# Fitting a helical minibinder to EngB

This site on EngB, a probable bacterial GTP-binding protein, posed a problem of mixed chemistry. Nonpolar side chains lay among carboxylates and exposed backbone groups, so a binder had to cover the greasy patches without depriving their polar neighbors of hydrogen bonds.

Target sequence: MSVIKKVQFIKSAVNPKDYPQPKYPEVAVVGRSNVGKSSLINAIFKRNIAKVSSSPGKTRLINFFLLNDRISFVDLPGYGYAAVSKAERAKWKKMIEKYFQTRENLSLVIMLVDSRHPPTKLDIMMKEWLEDLGIPYIVVATKADKLNQSEKARTKKVIRETLGLPKDFPVFLTSAKEGTGIKELMSYVLDFLTEERSHKSVI

Starting binder, 74 residues: MKLSKKYFEKRARIFYRLVKFLIRKYGLKKGPAPPLFYALRYFLRRYRKSKLEFDEETKEILKILEEVYDEIEK

All structures and binding effects described here were predicted computationally, and none was measured at the bench. Each variant was made from the best design so far and compared with it, and only improvements were carried forward. Residues belong to the binder unless marked as the target's.

## Along the two contact helices

The first variant combined Lys10→Tyr and Lys25→Ile in helix 1. Lys10 had rested against target Glu104, and Lys25 had hydrogen-bonded to the backbone of target Glu195. Predicted binding was essentially unchanged. Tyr10 touched target Thr102 and Glu104, while Ile25 found no lasting partner, suggesting that neither lysine was essential.

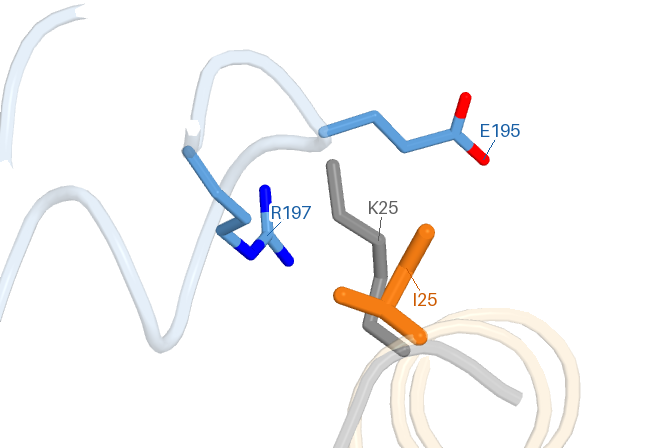
Lys25→Ile near target Glu195 and Arg197, with the old side chain gray, the new one orange and target residues blue. Each close-up shows one of several predicted models, with close polar atoms joined by dashes; the description keeps to bonds found in a majority of the models.

Next came Arg11→Pro and Tyr26→Ile. Arg11 had hydrogen-bonded to the backbone of target Leu106, whereas Tyr26 only grazed target Asp191 and Arg197. This was a far poorer predicted binder, with no reliable placement on the target. Proline probably both removed the hydrogen bond and disrupted helix 1, although its effect was not isolated.

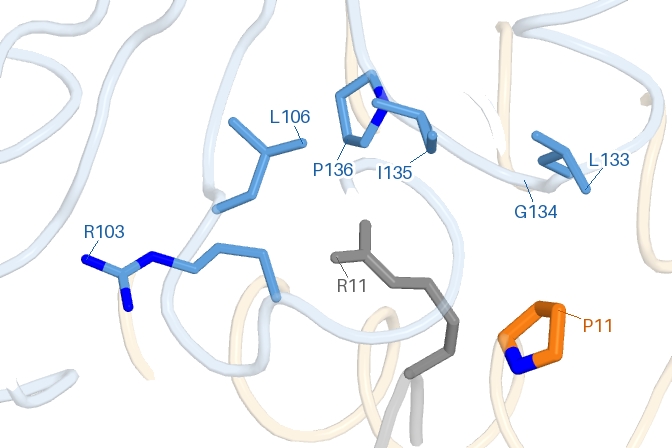
Arg11→Pro with target Arg103, Leu106 and Leu133 through Pro136.

In helix 2, Pro34→Gly accompanied Leu36→Lys. Pro34 had brushed target Asp168, Pro170 and Tyr188, and Leu36 had leaned on target Phe192. The pair was computed to be unfavorable. Lys36 still touched target Phe192 and formed salt bridges with target Glu195 and Glu196, but the binder shifted, and Phe21 and Leu22 lost their packing. The new charge pairs apparently did not repay that loss.

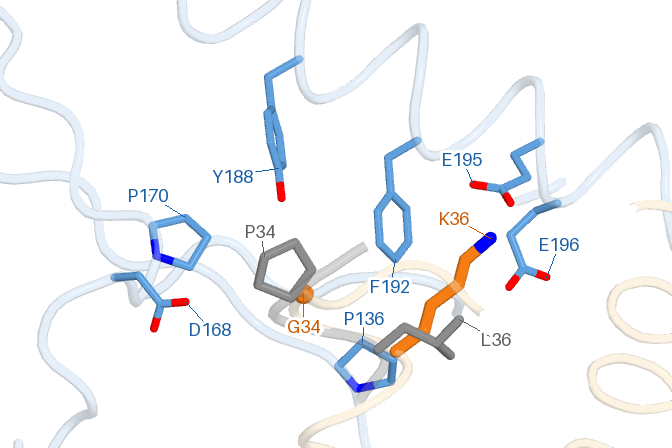
Leu36→Lys and Pro34→Gly with target Pro170, Phe192, Glu195 and Glu196.

## Around target Glu131 to Leu133

Tyr7→Phe and Tyr42→Glu followed. Tyr7 had contacted target Gln101 and Leu133, hydrogen-bonding to the latter's backbone, and Tyr42 had hydrogen-bonded to target Glu131. The result was a poorer predicted binder. Phe7 retained only target Gln101, and Glu42 lay near the like charge of target Asp132. The missing hydroxyl at position 7, the repulsion or both could have been responsible.

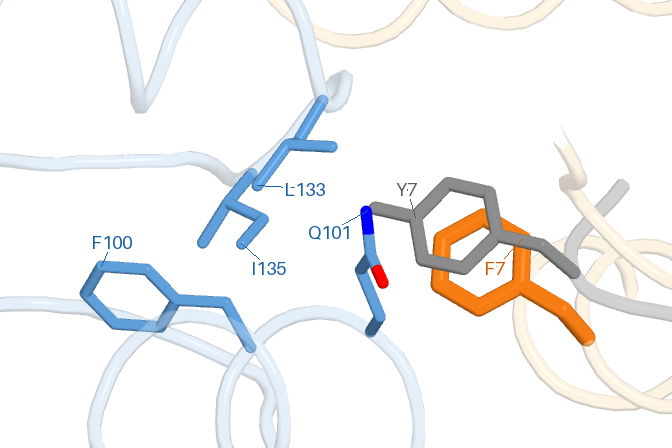
Tyr7→Phe with target Phe100, Gln101, Leu133 and Ile135.

Tyr7→Leu replaced the same tyrosine, while Arg46→His replaced a hydrogen-bond donor to the backbone of target Asp132. Together they were computed to be strongly unfavorable. Leu7 met target Gln101 and Glu104, His46 had no stable contact, and the binder moved. Losing the backbone hydrogen bonds at both positions may have loosened this end of the interface.

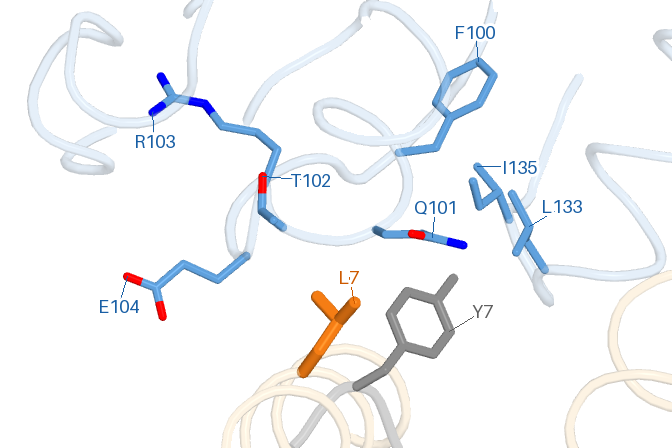
Tyr7→Leu with target Gln101, Glu104 and Leu133.

Another variant carried Leu22→Asn and Tyr42→Pro, at residues that had contacted target Phe192 and Glu131, respectively. It was computed to be about neutral. Asn22 disengaged and Pro42 scarcely reached target Glu131, but Arg11 and Phe15 gained contacts with target Ile135 and Gly134. Either these compensated or the lost interactions had contributed little.

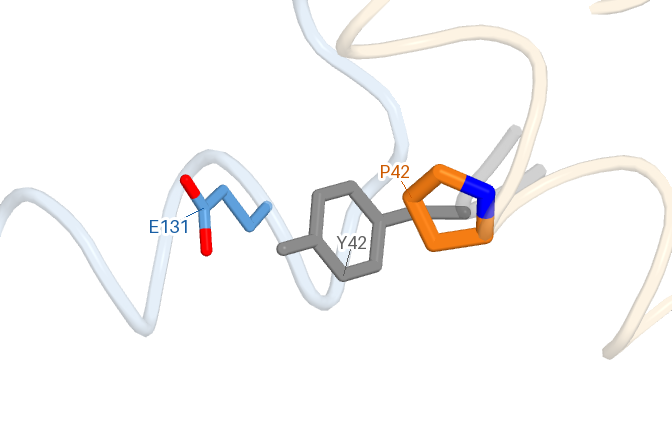
Tyr42→Pro beside target Glu131.

## The start of helix 2 and the middle of helix 1

Arg17→Leu was paired with Pro32→Ile. Arg17 had hydrogen-bonded to target Ser107. Pro32 had lain against target Tyr188, Asp191 and Phe192, its backbone hydrogen-bonded to that tyrosine. The variant was a poorer predicted binder. Neither new residue held on to the target, so either loss could have explained the decline.

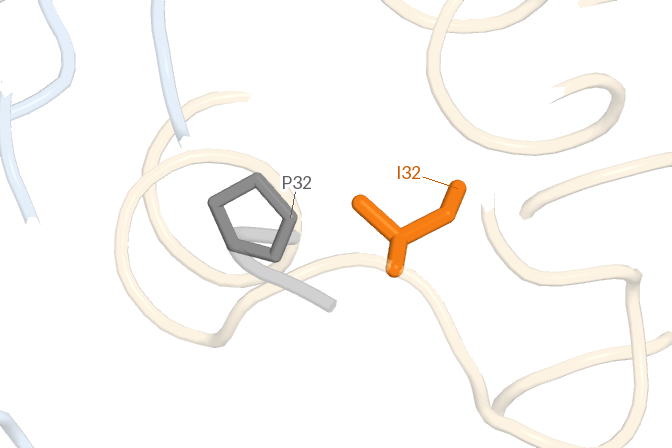
Pro32→Ile, with the old binder superimposed on the new pose and no target residue near enough to draw.

Ile14→Leu and Leu36→Pro altered residues that had touched target Glu104 and Phe192, respectively. The computed effect was very unfavorable. Leu14 met target Ser107 and Pro36 stayed on target Phe192, but Pro32 lost its hold on target Tyr188. The new proline may have distorted the start of helix 2.

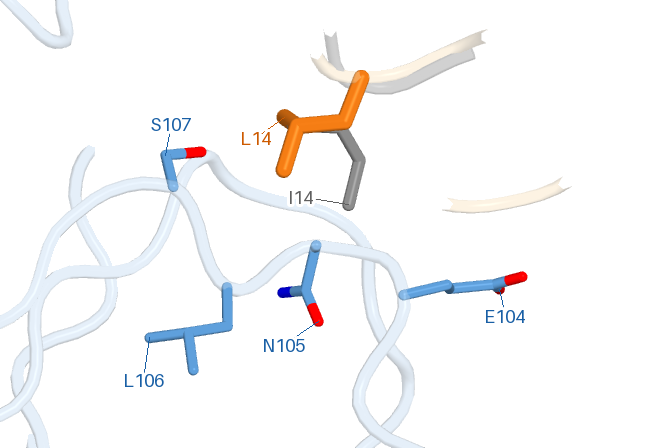
Ile14→Leu with target Glu104 through Ser107.

Phe15→Asn and Pro34→Met changed residues that had made only glancing contact, Phe15 with target Gly134 and Pro136, and Pro34 with target Asp168, Pro170 and Tyr188. This was a better predicted binder, and both substitutions were carried forward. Asn15 hydrogen-bonded to the backbone of target Gly134, and Met34 settled against target Phe169 and Pro170. An amide suits exposed backbone and a flexible nonpolar chain suits those rings, so either could have helped.

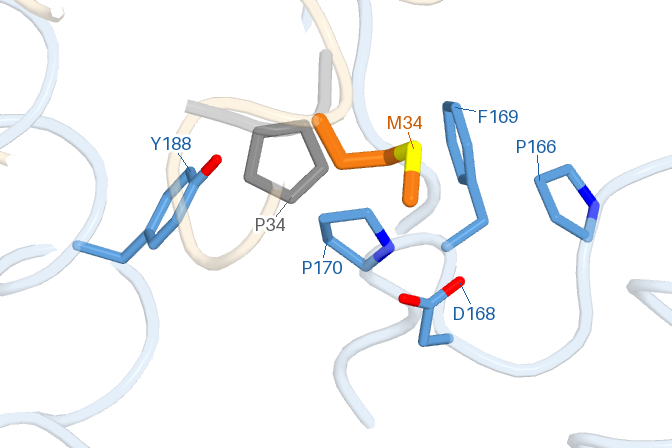
Pro34→Met with target Pro166, Asp168, Phe169, Pro170 and Tyr188.

## The amino terminus and the charged contacts

Met1→Gln came with Arg11→Ala. Met1 had skimmed target Glu97, Gln101 and Trp129. Arg11, still bonded to the backbone of target Leu106, had also lain along target Gly134 and Ile135. A much poorer predicted binder resulted. Neither replacement engaged the target, and Asn15 lost its hydrogen bond. Given the earlier proline variant, losing Arg11 was the likelier cause.

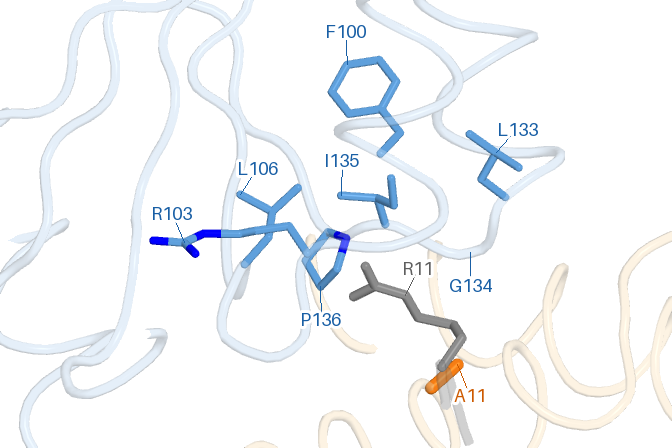
Arg11→Ala with target Leu106, Gly134 and Ile135.

Arg24→Lys and Arg46→Lys exchanged the salt-bridge partners of target Glu195 and Asp132, respectively. Predicted binding stayed about level. Lys46 preserved its bridge while Lys24 did not, implying that the bridge from position 24 mattered little.

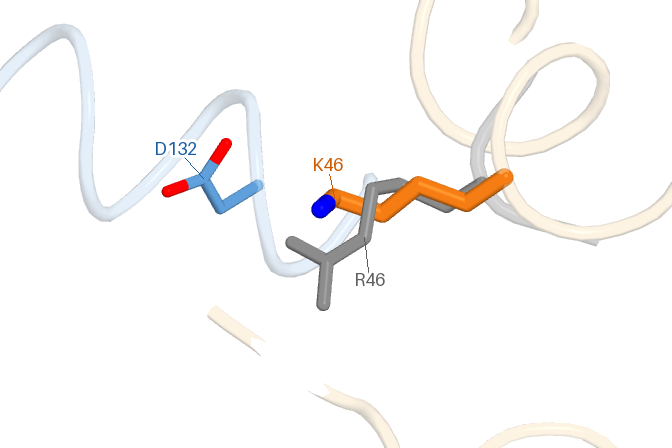
Arg46→Lys beside target Asp132.

Met1→Ile and Lys10→His altered the lightly engaged terminus and a neighbor of target Glu104. The variant was a comparable predicted binder. Ile1 grazed target Glu97, and His10 remained against target Glu104, a contact that seemed to accept varied side chains. Asn15 lost its hydrogen bond without an evident net penalty.

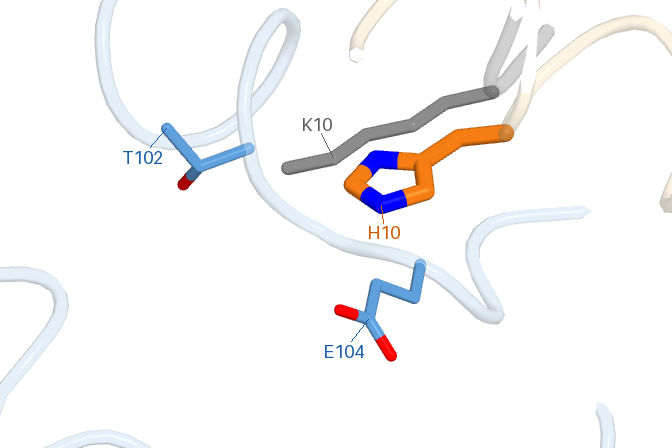
Lys10→His with target Thr102 and Glu104.

## Ring side chains at the interface

Phe21→Ile was combined with Tyr42→Phe. Phe21 had covered target Leu193, Thr194 and Glu195, while Tyr42 by then touched target Glu131 without a hydrogen bond. The pair was computed to be favorable and joined Asn15 and Met34 in the best design so far. Ile21 kept target Thr194 and Glu195, and Phe42 kept target Glu131. These local contacts did not explain the gain, though new packing by Lys10, Ile14 and Ala39 suggested a better overall fit.

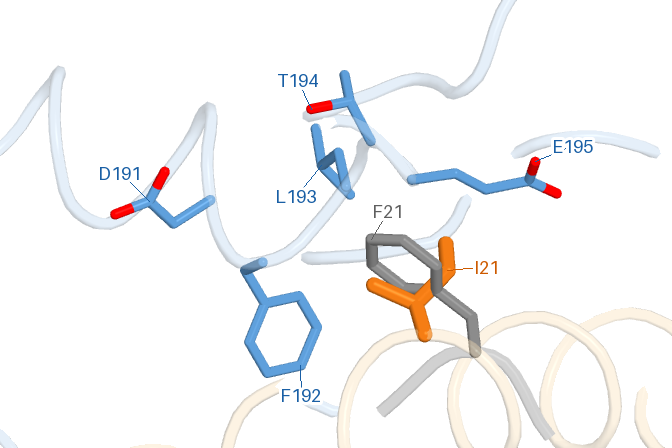
Phe21→Ile with target Asp191 through Glu195.

Tyr7→Ala and Phe42→Leu replaced the ring beside target Gln101 and Leu133 and the ring beside target Glu131. This was a poorer predicted binder. Leu42 maintained its contact, but Ala7 hardly reached target Gln101 and could not bond to target Leu133 as tyrosine had. The loss of Tyr7 again seemed the probable cause.

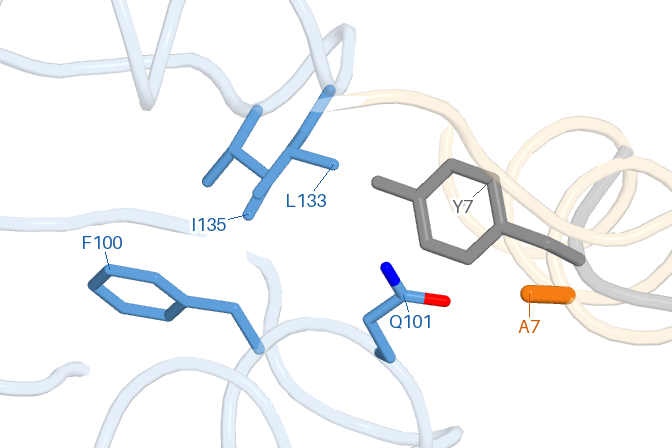
Tyr7→Ala with target Phe100, Gln101, Leu133 and Ile135.

Arg24→Trp and Pro35→Val came next. Arg24 had only brushed target Glu195, whereas Pro35 had nestled among target Ile138, Pro170 and Phe192. The combination was computed to be highly unfavorable. Trp24 found no steady partner. Val35 traded target Ile138 for target Pro136 and Phe169, and helix 1 contacts rearranged. Branched valine may have fitted less well than proline's compact ring, though tryptophan could have contributed.

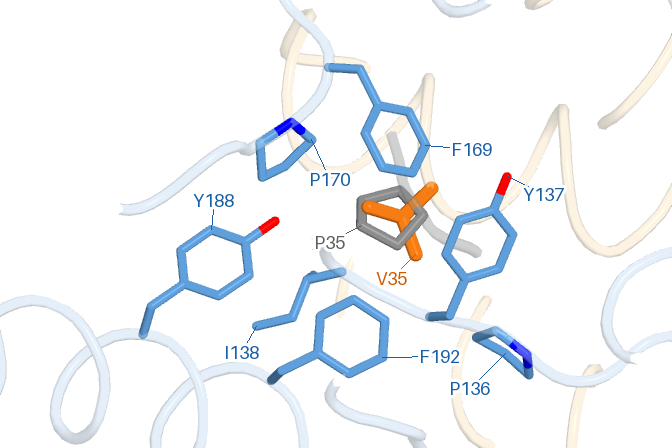
Pro35→Val with target Pro136, Ile138, Phe169, Pro170 and Phe192.

## The polar rim and the loop around target Glu104

Arg24→Lys was then paired with Arg46→Gln. Arg24 had been just within reach of target Glu195, and Arg46 had held target Asp132 through both a salt bridge and a backbone hydrogen bond. The computed effect was roughly neutral. Both replacements only grazed those partners, suggesting that a positive charge at position 46 was dispensable.

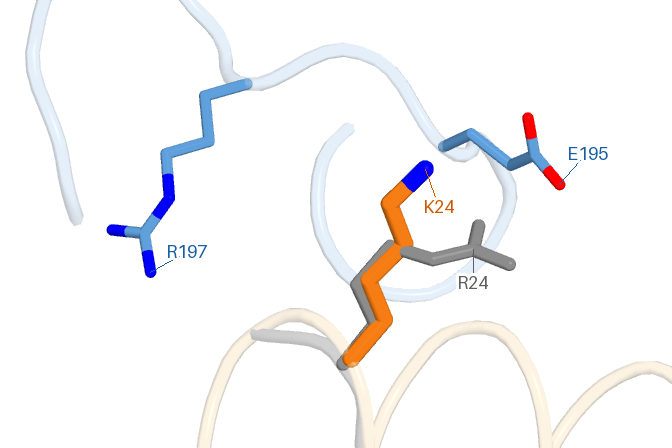
Arg24→Lys near target Glu195 and Arg197.

Lys10→Asn accompanied Leu28→Tyr. Lys10 had stretched along target Thr102 to Glu104, hydrogen-bonding to the backbone of target Arg103, while Leu28 sat in a loop without a regular partner. Predicted binding hardly changed. Asn10 kept only target Glu104 and Tyr28 remained free, so the lysine's extra contacts probably added little.

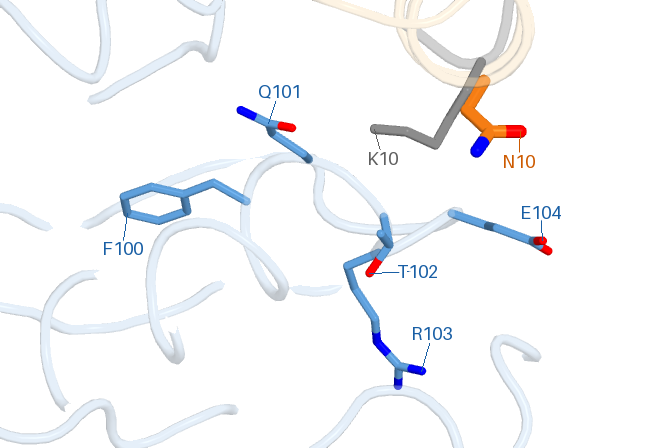
Lys10→Asn with target Phe100 through Glu104.

Ile14→Val was combined with Arg24→Lys. Ile14 had contacted target Glu104, Leu106 and Ser107, and Arg24 had skimmed target Glu195. The variant was a similar predicted binder. Val14 retained only target Ser107 and Lys24 disengaged, suggesting that a smaller nonpolar residue sufficed at position 14.

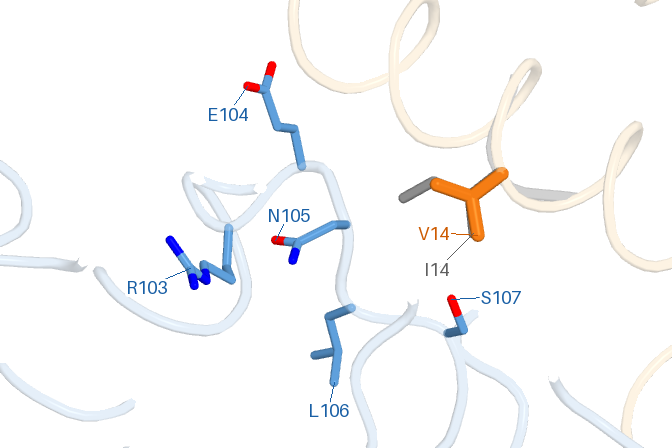
Ile14→Val with target Arg103 through Ser107.

## The whole interface

The best design overall carried Phe15→Asn, Phe21→Ile, Pro34→Met and Tyr42→Phe. It was a far better predicted binder than the starting design, with a confidently modelled interface.

Final sequence: MKLSKKYFEKRARINYRLVKILIRKYGLKKGPAMPLFYALRFFLRRYRKSKLEFDEETKEILKILEEVYDEIEK

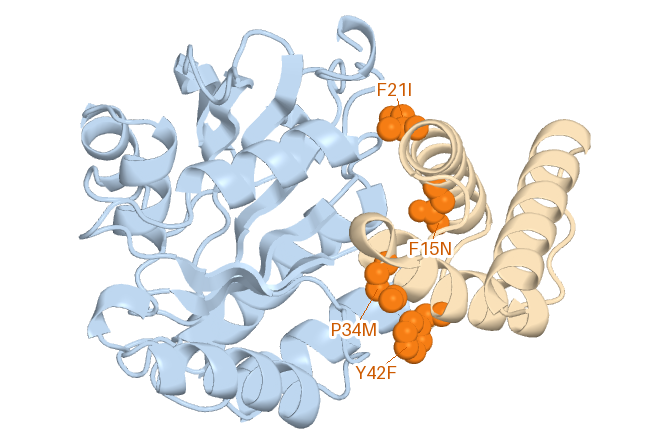
The final complex, with the target pale blue, the binder pale orange and the substituted side chains as orange spheres.

On helix 1, the predictions favored side chains that reached the target's backbone: tyrosine at position 7 for target Leu133, and arginine at 11 for target Leu106. On helix 2, they favored nonpolar packing, with Met34 against target Phe169 and Pro170, compact Pro35 against target Ile138, and Leu36 against target Phe192, together with Pro32 beside target Tyr188. Asn15, Ile21 and Phe42 belonged to favorable pairs, but because substitutions always came together, all individual preferences remained inferences. Arg17 also engaged the target, as did Leu18, Tyr38 and Ala39, which were never varied.

The predictions tolerated several side chains at position 10, valine at 14, lysine at 24, and lysine or glutamine at 46. They disfavored variants that replaced Tyr7, Arg11 or Pro35, removed Arg17 and Pro32 together, put lysine or proline at 36, or placed a carboxylate at 42 beside target Glu131 and Asp132.